The target is the nucleoside diphosphate kinase regulator from Burkholderiales.

Target sequence: MNHITNSFRVLNELDHVRIDRLLSRKGQAGDTLNELLDDADIVPPRQVPGDVVTMYTRVIVLDLADGAQRTLTLCYPEDADASAGFVSVLSPIGTALLGRRAGEETQWTTPTGAVQRLRIVELLFQPEASGDYTR

Starting antibody Fv, with heavy (HC) and light (LC) chains each numbered sequentially: VH: QVQLQQSGAELVRPGTSVKISCKASGYSVSNLFIGWVKQRPGHGLEWIGDIFPVRGKANYNEKFKGKATLTADTSSSTAYMQLSSLTSEDSAVYFCATRYYDGDYWGQGTTLTVSS VL: DIQMTQSSSSFSVSLGDRTTITCKASEDIRSFVAWFQQKPGNAPRLLISGASDLDTGVPSRFSGSGSGKDYTLSITSLQTEDVATYYCQQYLDDHPTFGGGTKLEIK

Computed backbone of the complex, before any changes:
């Protein structure tokens, strides 16, 4: 089954709580990420599907505009490092990835109004699938 | 399975520095977080910090900033902790640890004795 | 930092008994609690995460419970190999903290 969806995101409960605390401490009004947190399907870490992009998931993505593939790791802001492919959950790309599943497409709008689209090709590493439910 | 092998016990003088190693084997370290824990008799366990070896940047317990420096070398699959300006309060057993796949994995511990 | 308090530093118990070890957090930690077992001369071993989820290979006589600030580790039918010190740990945030430990001894 392959379909493009704006369906609910899936988050493990630990990621949900930590991101919510992060937004509260920073006083940040990230409307897109706050709406994501409010609307997501929240599951215990042990029950998150193995194809969901969780925090510290390493993923191959395909840029649908030019066909380039990139390897990205979703992280908290203090670990962000563009040269290593570490993207903050607070960034537009990070917010677009969080809670999506392999095979799905996602998009976000740049500050200039351009729509950027990517497909989640494959998860290379998910902490929960590796038995790490506390990362 | 991941195995973590730490360097051996150290007996050192106050005011010096020591570097403890933690070599990972069995799996790629690209996706390992290596945490460091201090254990003194009567003080239980204290988290020092952790490092993601691919990125190389560490996250520290504020108590250990300036005392501990965490580094990693992905080519040798080895994480390091340097402790500086040693005092008797640094005498402890130090563990490296990670969580991966089918369990948690801890090094065997490195006993550091700082004596005058 | 979130503080974790284990009010009892040691217990003496009989083989086969049920015992409980308690841990109190300084704030609501939403059940993001792990329990570790450590035998003398060894590294700690993870027993439980998420307050109640047994790690792989941990005997079913171990169980965890609690919510909010108050958590317990229970051991039913105590065995000789359960002689150890037990630590709770919170991991709600990225600065995990441990309780002071509870040593379990058999009479």

All structures and effects on binding described here are computed predictions, plausible but not measured.

Trial 1. With the starting design as the template, how would you describe the impact of HC R99->P on binding?

Result: Negligible, most likely, so the template stays. Proline gives up the arginine's hydrogen bond to the backbone of target G131 but still rests against target D132. HC Y101 also stops leaning on target S130. Neither lost contact seems essential here.

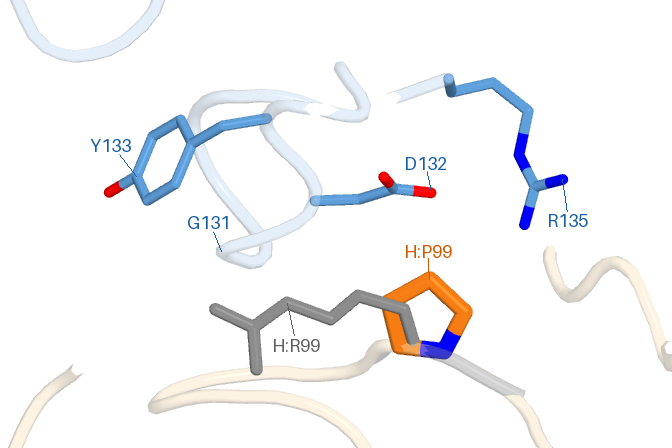
HC R99->P near target G131, D132 and R135, with the old side chain in gray, the new one in orange and target residues in blue. Here and below, any dashes link polar atoms that lie close in one sampled model; only those that persist from model to model count as bonds in the text.

Trial 2. How does HC F33->K alter binding?

Result: It is predicted to leave binding as is, and is not kept. Phenylalanine lies against target Y56 and R135, whereas lysine finds no lasting partner. Elsewhere, HC V54 meets target F86, and some polar links disappear, including the salt bridge from LC R30 to target E13. The contacts do not explain why these losses cost so little.

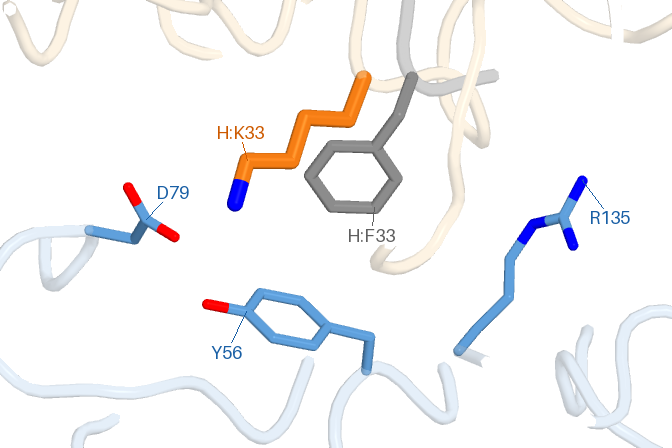
HC F33->K beside target Y56, D79 and R135.

Trial 3. Do HC F33->W and HC Y101->D together compromise recognition of the target?

Result: No, predicted recognition improves, and both changes enter the template. Tryptophan offers a broader aromatic face to the same target residues, Y56 and R135. Aspartate loses the tyrosine's packing against target S130 but keeps the backbone hydrogen bond, and HC D102 gains its own backbone bond to that serine. Either change, or both, could account for the gain.

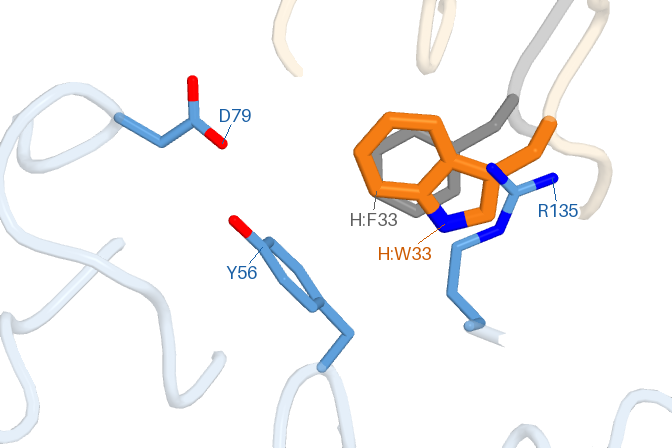
HC F33->W beside target Y56, D79 and R135.

Trial 4. What impact do HC R99->Y and HC D102->T have on binding?

Result: Negative, most likely, so both are dropped. Tyrosine stays against target D132 but loses the hydrogen bond to target G131. Threonine only grazes target S130 and G131, without the backbone bond that aspartate makes. HC N59 gains a hydrogen bond to target D79. Since HC 99 tolerates proline, the loosening at HC 102 is a reasonable suspect, though the tyrosine's bulk could also be responsible.

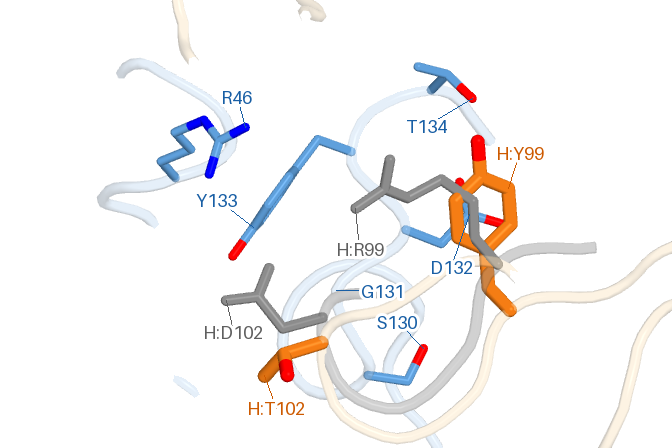
HC R99->Y and HC D102->T with target R46 and the stretch from S130 to T134.

Trial 5. Briefly, what does LC F32->L do to binding?

Result: It erodes predicted binding, and the template stands. The phenylalanine ring spans E13, L14 and V17 on a target helix. Leucine no longer reaches target E13, and LC D53 loses its packing against target R46. A smaller, branched side chain probably covers this surface less well than a flat ring.

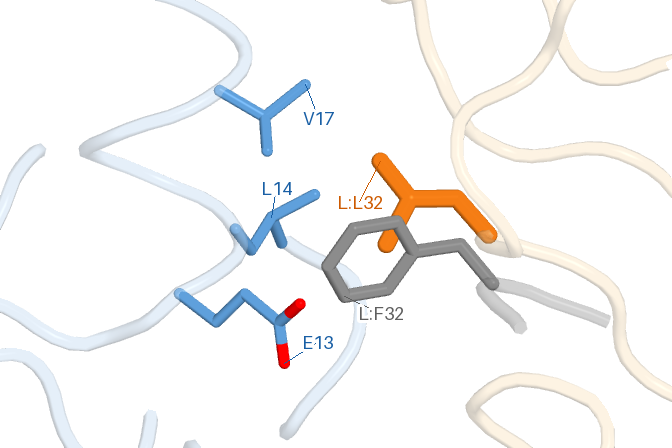
LC F32->L facing target E13, L14 and V17.

Trial 6. Do LC R30->L and LC Y91->M compromise recognition?

Result: Yes, modelled recognition is severely compromised, and neither is kept. Leucine trades a salt bridge with target E13 for nonpolar contact with target V17, which LC F32 stops touching. Methionine preserves the backbone hydrogen bond to target R18 and the contact with target T134, but loses target L14. Poorer coverage of the helix may be the cause, although the changes cannot be judged separately.

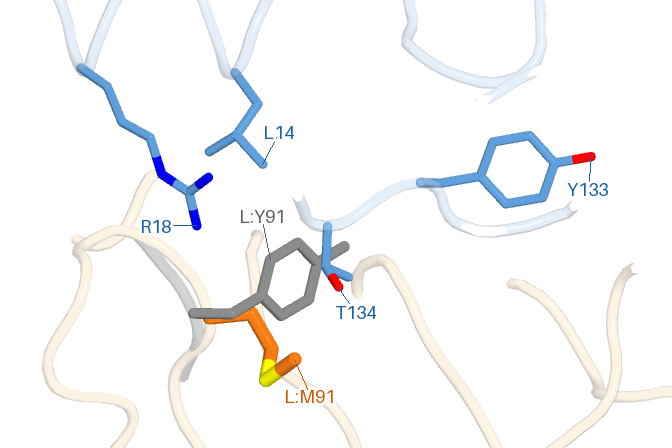
LC Y91->M among target L14, R18, Y133 and T134.

Trial 7. How would you describe the impact of HC N59->H with LC F32->W?

Result: Negative for binding, most likely, so the template is unchanged. Histidine hydrogen-bonds to target D79, which the asparagine only brushes, and HC D102 gains a salt bridge to target R46. Tryptophan keeps target E13 and L14 but exchanges V17 for P45. Taken with the leucine trial, this suggests that phenylalanine fits the helix particularly well, though the histidine may share the blame.

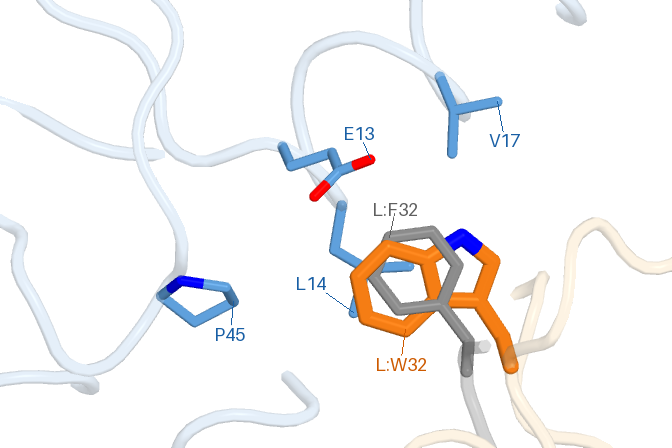
LC F32->W with target E13, L14, V17 and P45.

Trial 8. In short, how do HC R55->H and HC N59->P alter binding?

Result: They are expected to leave it as is, and are not carried forward. Histidine moves the hydrogen bond at HC 55 from the backbone of target D79 to that of A84, and sits against target R58 and F86. Proline touches target D79, while HC W33 and F52 pick up further packing. This region appears to accept different arrangements about equally.

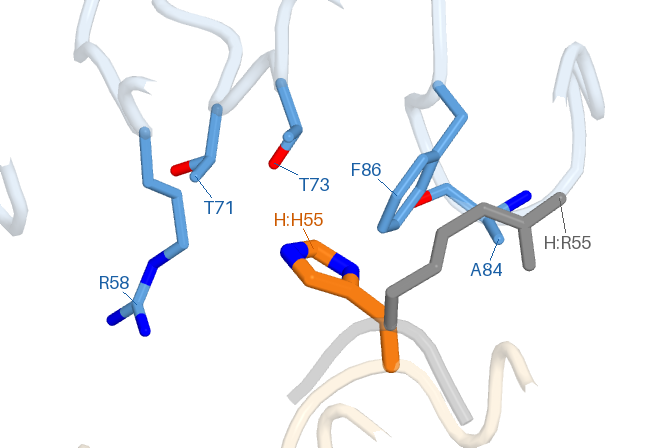
HC R55->H near target R58, A84 and F86, with the old binder overlaid on the new pose.

Trial 9. Does HC L32->H compromise recognition of the target?

Result: No, computed recognition improves, and the change joins the template. Leucine has no consistent contact, whereas histidine sets its ring against target F125. HC W33 now reaches target F86 and F125, and HC F52 reaches target R58. This packing on the target's strands seems to outweigh the hydrogen bonds lost from HC R55 to target D79 and from HC D101 to target S130. The same neighbors gain those contacts in trial 8 without net benefit, which points to the histidine's own contact.

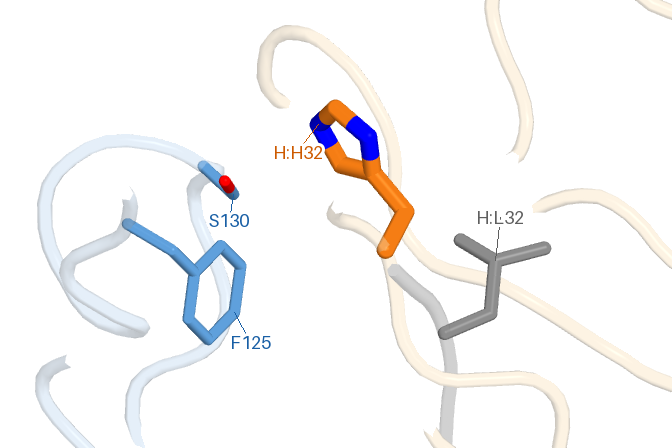
HC L32->H with target F125 and S130.

Trial 10. What is the impact of HC N59->Q on binding?

Result: Negligible, most likely, so asparagine stays. In this template it already touches target D79. The longer glutamine adds hydrogen bonds to target Y56, D79 and R135. Polar groups must shed water to bond with each other, which may be why the new bonds bring no advantage.

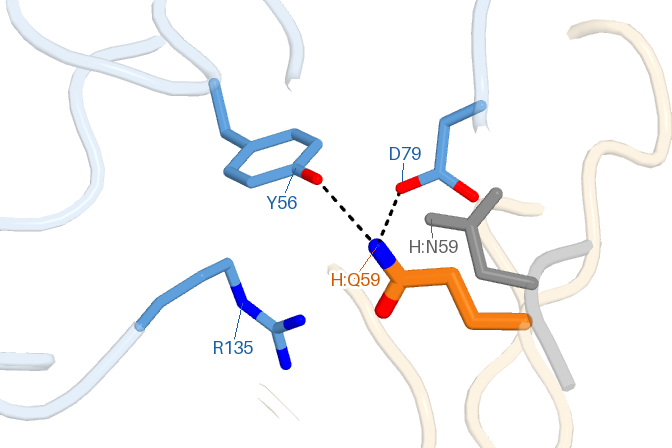
HC N59->Q beside target Y56, D79 and R135.

Trial 11. What does LC D93->E do to binding?

Result: It leaves predicted binding about the same, and is not adopted. The backbone hydrogen bond to target R18 persists, and the longer side chain forms salt bridges with target R21 and R25. The cost of holding flexible, charged side chains in place may cancel their attraction.

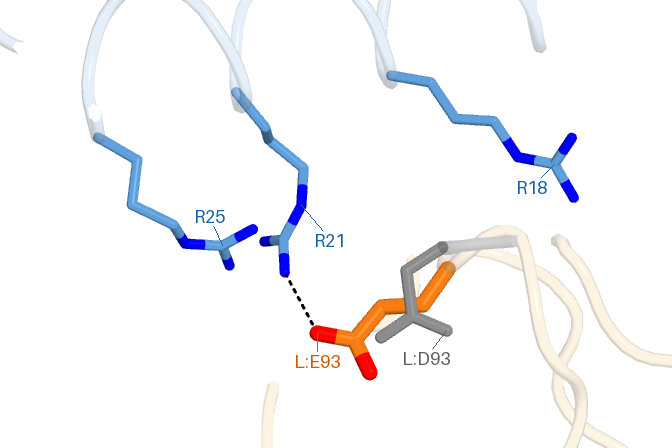
LC D93->E with target R18, R21 and R25.

Trial 12. Does LC F32->L compromise recognition now that the template carries HC H32?

Result: Yes, predicted recognition is compromised again, and phenylalanine remains. Leucine once more touches target L14 and V17 but misses E13, and LC D53 loses its salt bridge to target R46. The repeat supports a preference for the ring in either background.

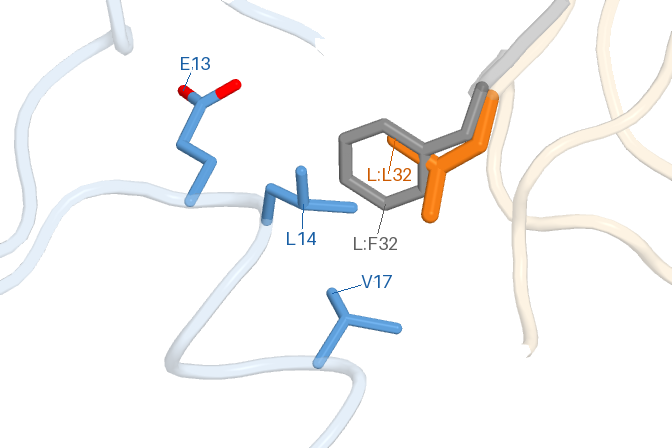
LC F32->L alongside target E13, L14 and V17.

Trial 13. How would you describe the impact of HC N31->S with HC D102->N?

Result: Negative for binding, most likely, so both are set aside. Serine loses the hydrogen bond to target R58 and only skims target F125. HC N102 keeps the backbone bond to target S130 and adds one to G131. HC F52 and R55 gain contacts, but HC W33 comes away from target Y56, F86 and F125. Disruption around HC 31 to 33 is a plausible cause, though neither change is tested alone.

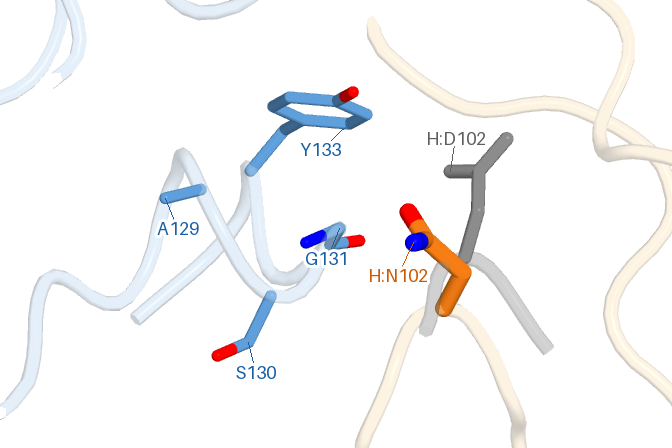
HC D102->N near target A129, S130, G131 and Y133.

Trial 14. Briefly, how do LC S49->A and LC Y91->H alter binding?

Result: They sharply erode modelled binding, and the template holds. Alanine lacks the hydroxyl that bonds to target R46. Histidine retains target R18 and T134 but loses L14, just as methionine does, and several HC contacts rearrange. Both replacements of LC Y91 accompany large declines, suggesting that its reach to target L14 matters, but each comes with a second change.

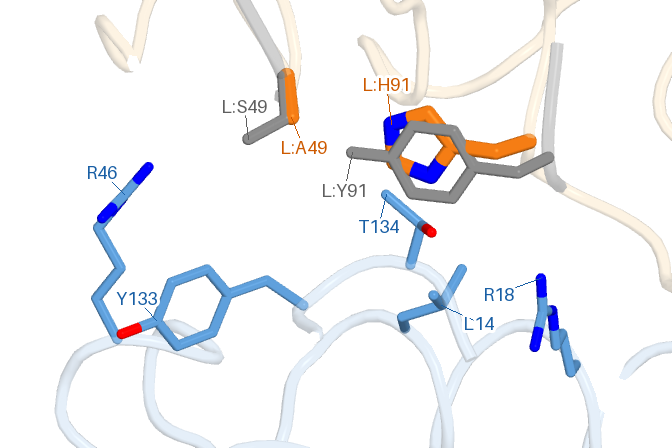
LC Y91->H and LC S49->A with target L14, R18, R46 and T134.

Trial 15. Does LC L92->W compromise recognition of the target?

Result: Yes, predicted recognition is badly compromised, and leucine stays. It lies against target R21 while its backbone bonds to target R18. With tryptophan, the binder cannot be placed reliably, so there are no new contacts to interpret. The large ring may simply not fit beside the helix.

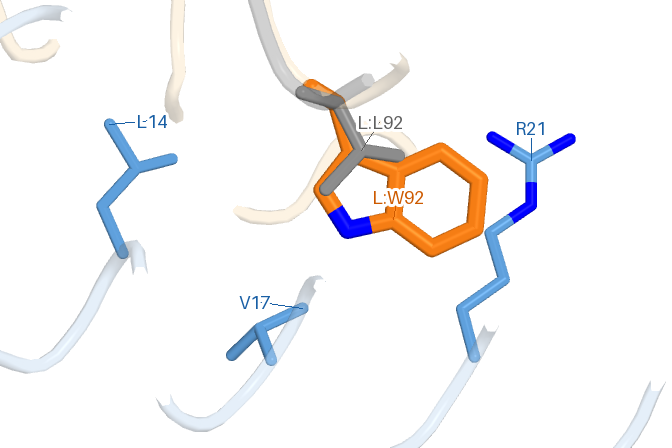
LC L92->W near target L14, V17 and R21.

Trial 16. What impact does HC R55->N have on binding?

Result: Positive, most likely, and the change enters the template. The arginine sits close to target R58, another positive charge. Neutral asparagine removes that pairing and hydrogen-bonds to the backbone of target A84, although HC W33 loses contact with target Y56. Relief of repulsion is a plausible reason. Histidine makes a similar bond in trial 8 without a gain, but it comes with a second change, on a template where the arginine still has favorable contacts.

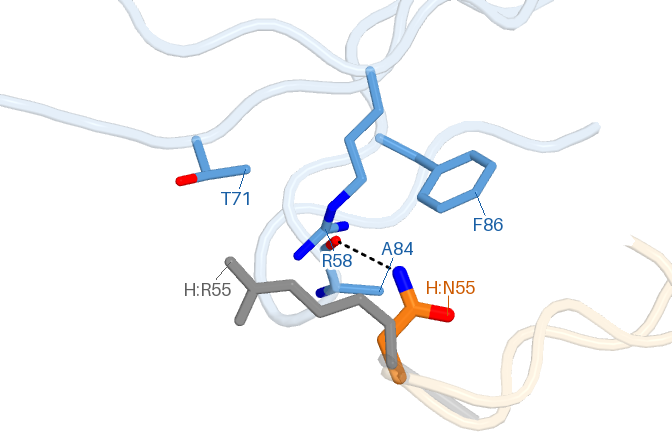
HC R55->N with target R58, T71, A84 and F86.

The best design overall carries HC L32->H, F33->W, R55->N and Y101->D, with the LC unchanged, and is predicted to bind far better than the start.

Final sequence: VH: QVQLQQSGAELVRPGTSVKISCKASGYSVSNHWIGWVKQRPGHGLEWIGDIFPVNGKANYNEKFKGKATLTADTSSSTAYMQLSSLTSEDSAVYFCATRYDDGDYWGQGTTLTVSS VL: DIQMTQSSSSFSVSLGDRTTITCKASEDIRSFVAWFQQKPGNAPRLLISGASDLDTGVPSRFSGSGSGKDYTLSITSLQTEDVATYYCQQYLDDHPTFGGGTKLEIK

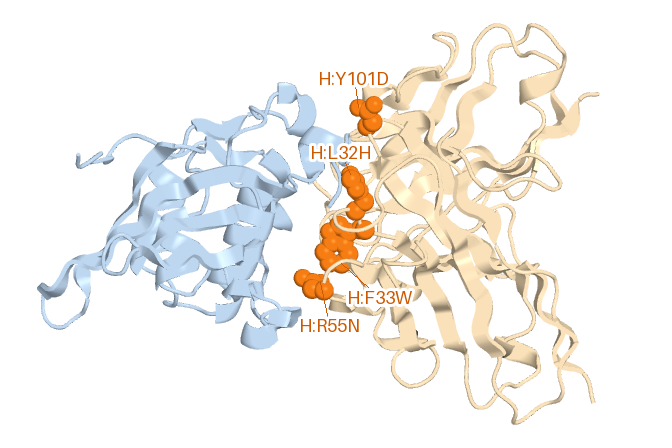
The whole final complex, with the target in pale blue, the binder in pale orange and side chains that differ from the start as orange spheres.

Along the target helix bearing E13, L14, V17, R18 and R21, the predictions favor closely fitted hydrophobic side chains: phenylalanine at LC 32, leucine at LC 92 and, judging from paired changes, tyrosine at LC 91. The backbone of LC 91 to 93 holds target R18, while polar LC S49 and acidic LC D53 meet target R46.

Around target R58, F86 and F125, they favor rings and neutral hydrogen-bonding groups. Histidine at HC 32 and asparagine at HC 55 each help as single changes, while tryptophan at HC 33 is supported only together with aspartate at HC 101. HC N31 and the backbone bond from HC D102 to target S130 also appear worth preserving.

The predictions argue against shrinking LC F32, putting a bulky ring at LC 92, giving up contact with target L14 or leaving a positive charge beside target R58. Extra hydrogen bonds at HC 59 and salt bridges at LC 93 bring no expected gain on their own.